# Fitting a helical minibinder to TfoX

A phenylalanine on a loop of the target, competence protein TfoX from Thalassobaculum, meets side chains from all three helices of a 63-residue minibinder. The structures and binding outcomes described here are computed predictions, with no laboratory measurement behind them.

Target sequence: MARAPKTPPIPPDARAVLGRFETRGPVRSRPMFGGHGVWCDDRFVAIVFRGVLYLKVDGETRPLFEAAGCSPFRMSADRPSRLAFYTLPAGVNAGSDDLEPWLDRALDAAST

Starting binder: HETPEERERKVARAARIIADAILSGDEELSLRLMHRIMSRLDPDDAYDVMERTIIRLMEAAAQ

The predicted pose of the binder on its target:
Amino acid sequence: MARAPKTPPIPPDARAVLGRFETRGPVRSRPMFGGHGVWCDDRFVAIVFRGVLYLKVDGETRPLFEAAGCSPFRMSADRPSRLAFYTLPAGVNAGSDDLEPWLDRALDAAST
Amino acid sequence: HETPEERERKVARAARIIADAILSGDEELSLRLMHRIMSRLDPDDAYDVMERTIIRLMEAAAQ
């Protein structure tokens, strides 16, 4: 029986951002569909897919991500996204002073 | 000759199996199941299974 293809590792910049979740609770990741799902404190807060980190949103936080110019997660270029995950704003990364509110929004979205 | 109802059951079952495996924490099992199930689906079905799996993961974490 053929073994499943290996999942590419989480890129260092995404791993650094995900490490900042550790202050909120235990972080774990699981491979899925060629990428990773990420949980913090047992909440599903993020996806890493094709080297890009996407954070969970809900109806209240989605407008904030859209206003900041974030892009929705899409599994296919040909289909609209129905999944509630968005990129971080451009220029926001593990070294950014304003990263923490985005992580908190993802945790709040994952609770609902 | 697959009916819409048969397709729906196929997609829902596949998504449940994969999501449960992911949530179990057994990485080898989940990767094997994802590969086996997804390799047998046409692209539209595969997309729907992936999307439903992720929705199930979101719903499980919210509980």

That phenylalanine is the target's Phe33, which follows a strand carrying Arg30, Pro31 and Met32. The binder's third helix also lies along the target loop from Met75 to Phe85. Each design is made from the baseline, meaning the best design so far, and is compared with it. All swaps are in the binder.

## Around the target's Met75 and Phe33

What happens when two swaps come together, glutamate 27 to aspartate in helix 2 and tyrosine 47 to phenylalanine in helix 3?

Prediction: The design is predicted to bind more tightly and becomes the baseline. Residue 27 still rests on the target's Pro31, and residue 47 on its Met75, Ser76 and Arg79. Elsewhere, binder Asp44 gains a backbone hydrogen bond to target Arg79, and binder Leu57 reaches target Met32. Neither swap can be credited alone.

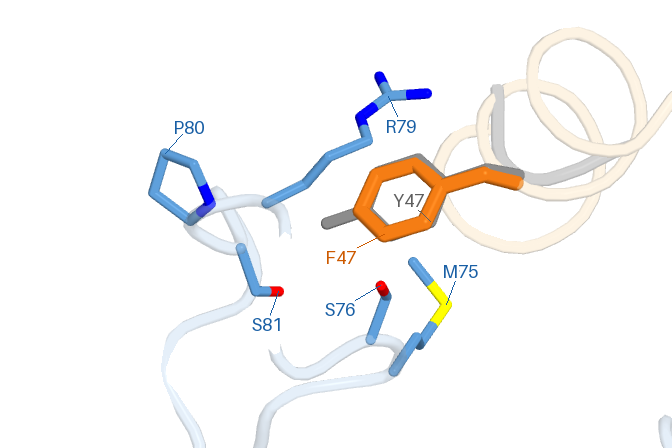
Tyrosine 47 (gray) to phenylalanine (orange), with target residues including Met75, Ser76 and Arg79 in blue. Here and below, any dashes link polar atoms that lie close in one sampled model; a bond that most other predictions lack is treated as absent in the text.

How does changing methionine 50 to valine, in helix 3, affect binding?

Prediction: It is predicted to improve binding, and the swap is carried forward. Both side chains touch the target's Phe33 and Met75, so the contacts do not explain the gain. A shorter, less flexible residue may fit there more easily.

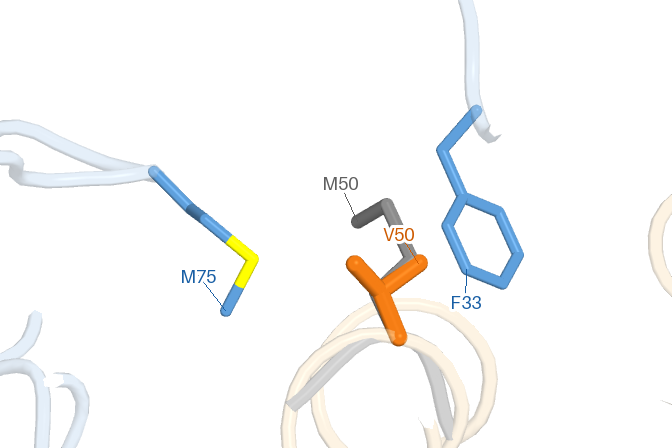
Methionine 50 to valine, beside the target's Phe33 and Met75.

What follows from methionine 34 to glutamine, in helix 2?

Prediction: This design is superior by the score and takes over as the baseline. Glutamine keeps methionine's contacts with target Met32 and Phe33 and adds a hydrogen bond to the Phe33 backbone. Its amide probably helps by giving a main-chain polar group a partner amid greasy side chains.

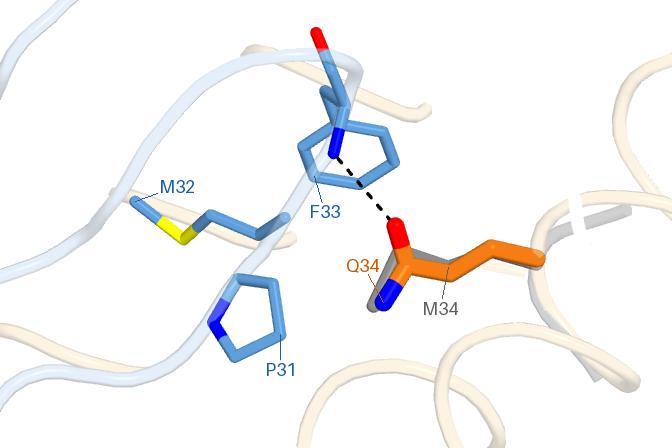
Methionine 34 to glutamine, with the target's Pro31, Met32 and Phe33.

## The flanks of the interface

Does arginine 52 to leucine, in helix 3, make a difference?

Prediction: Predicted binding is essentially unchanged, so the baseline stands. Leucine removes a positive charge near the target's Arg82 but makes no lasting contact itself. Binder Glu51 gains a hydrogen bond to target Ser81, and binder Ile55 meets Arg82. The apparent repulsion seems to cost little.

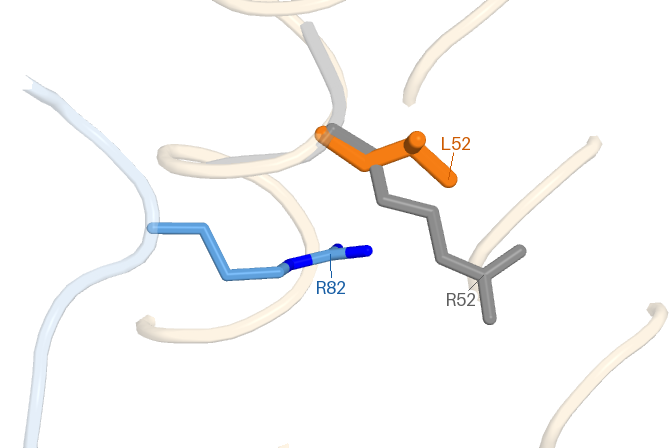
Arginine 52 to leucine, near the target's Arg82.

How does the binder fare with isoleucine 22 to alanine, in helix 1?

Prediction: It is predicted to bind far more weakly, and the swap is dropped. Isoleucine lies against the target's Arg30 and Met32, whereas alanine hardly reaches either. A lone methyl group probably leaves a gap over this strand.

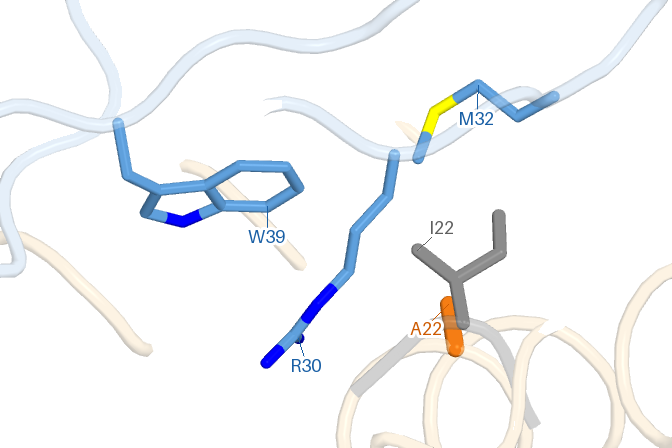
Isoleucine 22 to alanine, with the target's Arg30, Met32 and Trp39.

What is the effect of arginine 32 to leucine, in helix 2?

Prediction: The design is level with the baseline by the score and is not kept. Neither side chain has a persistent partner on the target, which may be why losing the charge matters little.

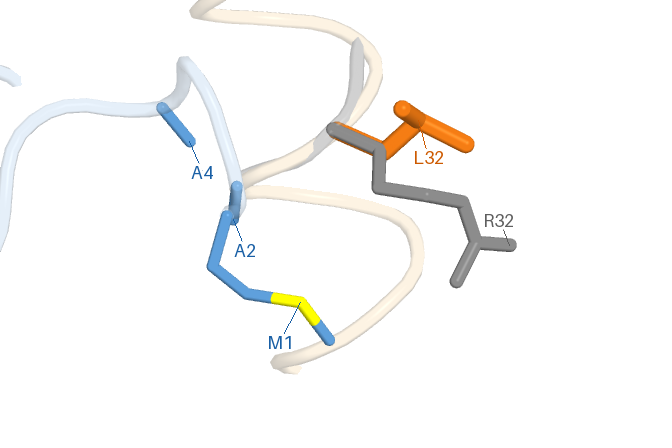
Arginine 32 to leucine, with the target's Met1, Ala2 and Ala4.

Back in helix 1, what does isoleucine 22 to valine do?

Prediction: It leaves predicted binding about the same, and isoleucine stays. Valine loses the contact with target Met32 but holds on to target Arg30. Set beside the alanine result, this suggests that a branched side chain large enough to cover Arg30 suffices.

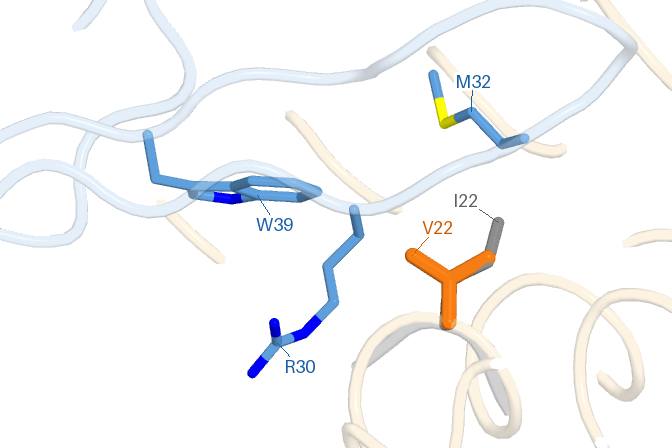
Isoleucine 22 to valine, with the target's Arg30, Met32 and Trp39.

What comes of isoleucine 55 to glutamine, in helix 3?

Prediction: The score hardly moves, and the baseline is retained. Isoleucine leans on the target's Leu83, while glutamine only grazes it and Arg82. Binder Glu51 picks up a hydrogen bond and packing with target Ser81, so the lost contact may be either minor or compensated.

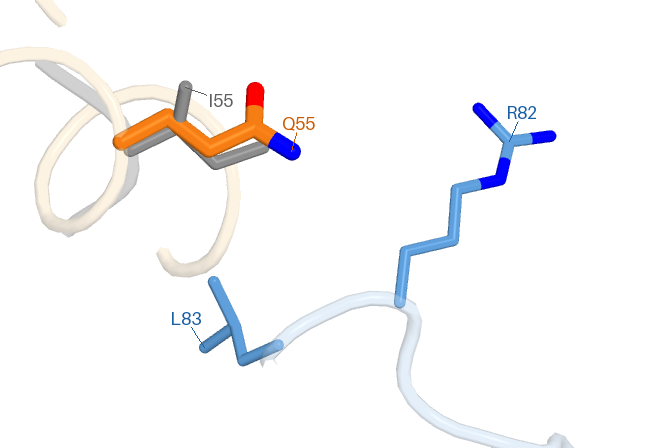
Isoleucine 55 to glutamine, beside the target's Arg82 and Leu83.

## The side chains surrounding the target's Phe33

How does valine 50 to alanine, in helix 3, compare with the baseline?

Prediction: The two are expected to bind about equally, and valine remains. Alanine still touches target Phe33 and Met75, while binder Ile54 trades the target's Phe85 for its Phe33 and Ile47. Position 50 appears to suit small residues better than the long methionine.

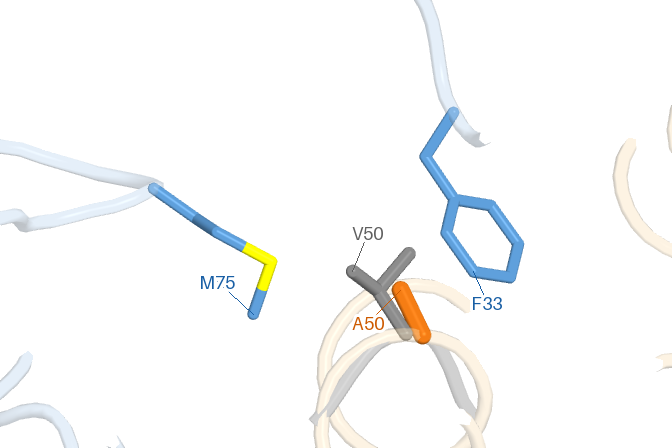
Valine 50 to alanine, beside the target's Phe33 and Met75.

What happens with glutamine 34 to leucine, in helix 2?

Prediction: The swap is predicted to impair binding severely and is discarded. Leucine still contacts target Met32 and Phe33, but its side chain cannot hydrogen-bond to the backbone. Binder Asp44 and Glu51 also lose contacts with the target's Met75 to Arg82 stretch. Since glutamine outperforms both methionine and leucine, its amide probably matters, though leucine's branched shape may also fit poorly.

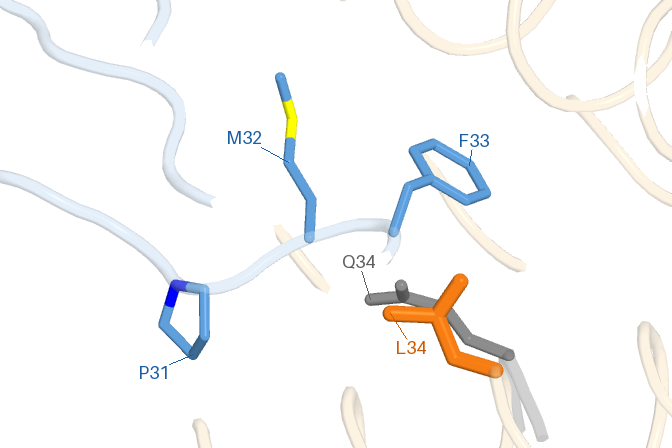
Glutamine 34 to leucine, with the target's Pro31, Met32 and Phe33.

How does the interface respond to isoleucine 18 to tryptophan, in helix 1?

Prediction: The design is far inferior by the score, so isoleucine stays. Both residues touch target Phe33, and binder Gln34 even gains a hydrogen bond to the backbone of target Gly34. The contacts leave the loss unexplained, although the bulky indole may crowd its neighbours.

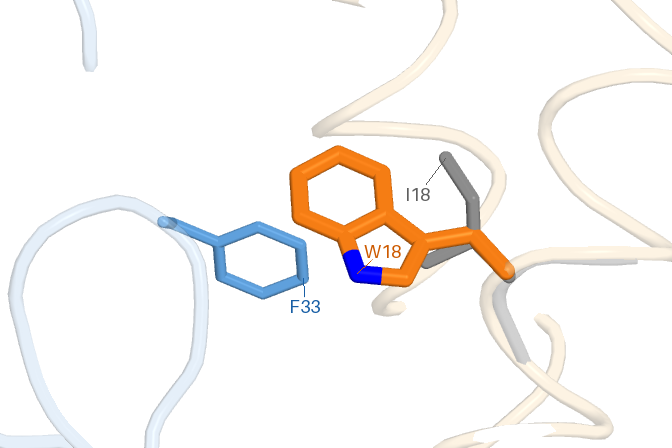
Isoleucine 18 to tryptophan, next to the target's Phe33.

## Along the target's Arg79 and Arg82 loop

What does phenylalanine 47 to alanine do in helix 3?

Prediction: Computed binding stays much the same, and the swap is not adopted. Alanine keeps contact with target Met75 and Arg79 but loses Ser76. Binder Asp44 gives up its backbone hydrogen bond to Arg79, while binder Asp48 gains a salt bridge with target Arg82. An aromatic ring seems dispensable here.

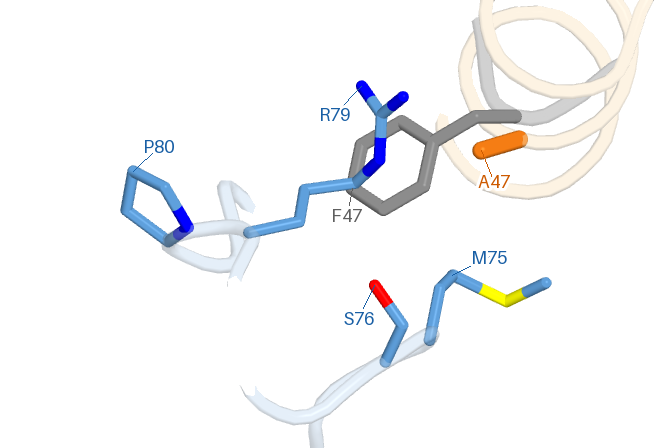
Phenylalanine 47 to alanine, with the target's Met75, Ser76, Arg79 and Pro80.

One helical turn along, what is the result of glutamate 51 to tryptophan?

Prediction: The binder is predicted to bind more weakly, and glutamate is retained. Tryptophan still lies on target Arg82 and Leu83, but forfeits the Met75 contact, the salt bridge with Arg82 and the hydrogen bond to that arginine's backbone. Binder Asp48 switches its salt bridge from target Arg79 to Arg82. An acid apparently suits this positively charged loop better than a large ring.

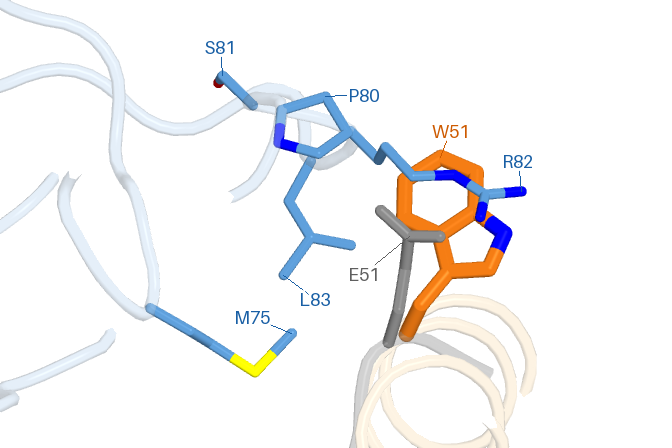
Glutamate 51 to tryptophan, with target residues including Met75, Arg82 and Leu83.

## The edge of helix 2 and the middle of helix 3

Does arginine 32 to isoleucine, in helix 2, alter binding?

Prediction: No real change is predicted, and the baseline holds. Like arginine and leucine at this position, isoleucine finds no stable contact with the target.

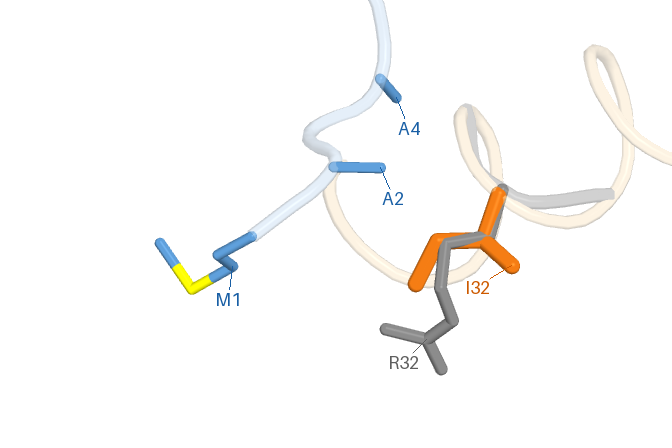
Arginine 32 to isoleucine, with the target's Met1, Ala2 and Ala4.

What follows from isoleucine 54 to alanine, in helix 3?

Prediction: The design is inferior by the score and is set aside. Isoleucine spans the target's Met32, Phe44, Leu83 and Phe85, but alanine reaches only Leu83, which binder Ile55 no longer touches. This hydrophobic patch probably needs a larger side chain to cover it.

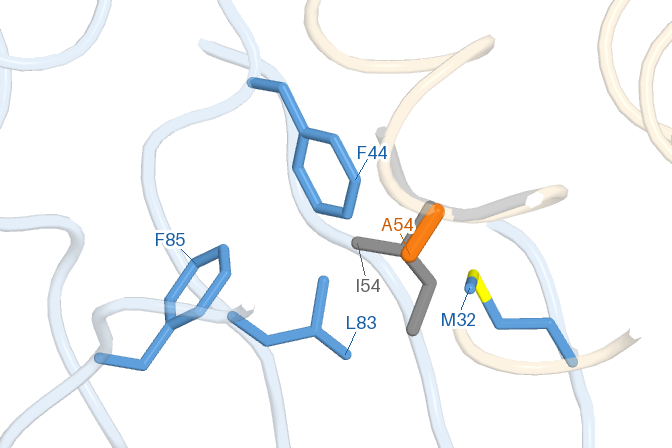
Isoleucine 54 to alanine, among the target's Met32, Phe44, Leu83 and Phe85.

How does glutamate 28 to asparagine, in helix 2, turn out?

Prediction: It roughly ties with the baseline by the score and is not carried forward. Neither residue engages the target consistently, so the charge appears to contribute little.

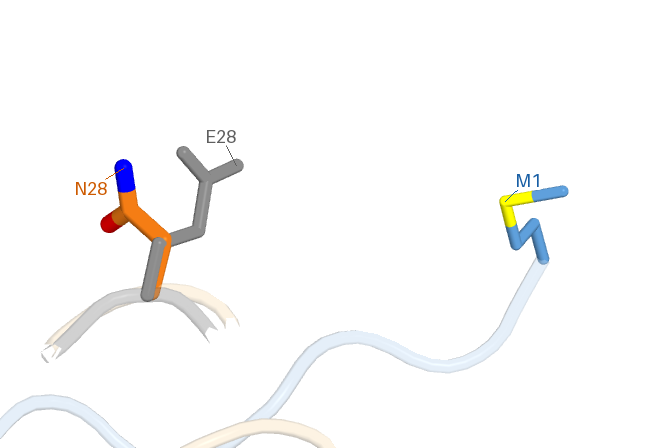
Glutamate 28 to asparagine, with the target's Met1.

What is the effect of threonine 53 to glutamate, in helix 3?

Prediction: It is predicted to impair binding greatly, and threonine stays. Threonine sits against target Phe33, whereas glutamate merely brushes target Met32. Binder Ile18 and Gln34 also lose their packing against Phe33. A longer, charged side chain plausibly disrupts this largely nonpolar cluster.

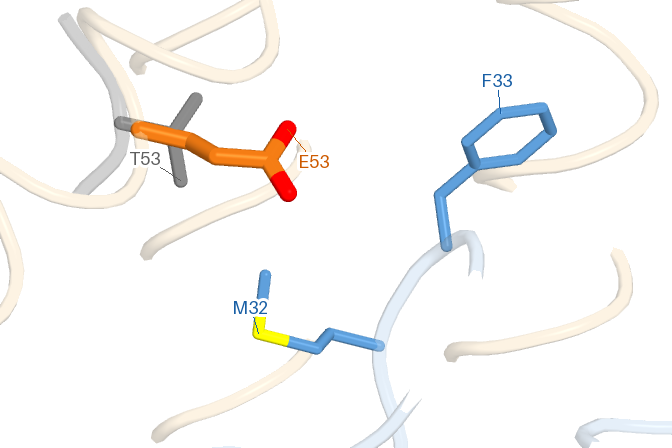
Threonine 53 to glutamate, beside the target's Met32 and Phe33.

## The interface as a whole

The best design carries glutamate 27 to aspartate, methionine 34 to glutamine, tyrosine 47 to phenylalanine and methionine 50 to valine. It is predicted to bind far more tightly than the starting binder, and its interface is modelled with confidence.

Final binder: HETPEERERKVARAARIIADAILSGDDELSLRLQHRIMSRLDPDDAFDVVERTIIRLMEAAAQ

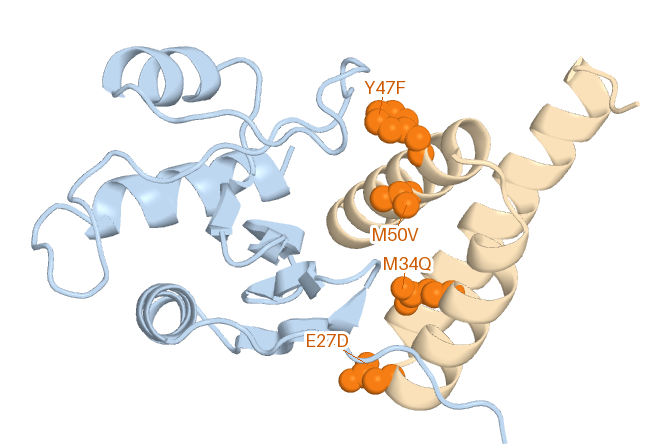
The final complex, with the target in pale blue, the binder in pale orange and the side chains that differ from the start as orange spheres.

The predictions favor a close fit around the target's Phe33: isoleucine at binder position 18, a hydrogen-bonding glutamine at 34, a small residue at 50 and threonine at 53. They also favor isoleucine or valine at 22 against target Arg30, glutamate at 51 paired with target Arg82, and a substantial hydrophobic side chain at 54. Binder positions 28, 32, 47, 52 and 55 tolerate the swaps tried. The choices to avoid, by these predictions, are tryptophan at 18 or 51, alanine at 22 or 54, leucine at 34 and glutamate at 53.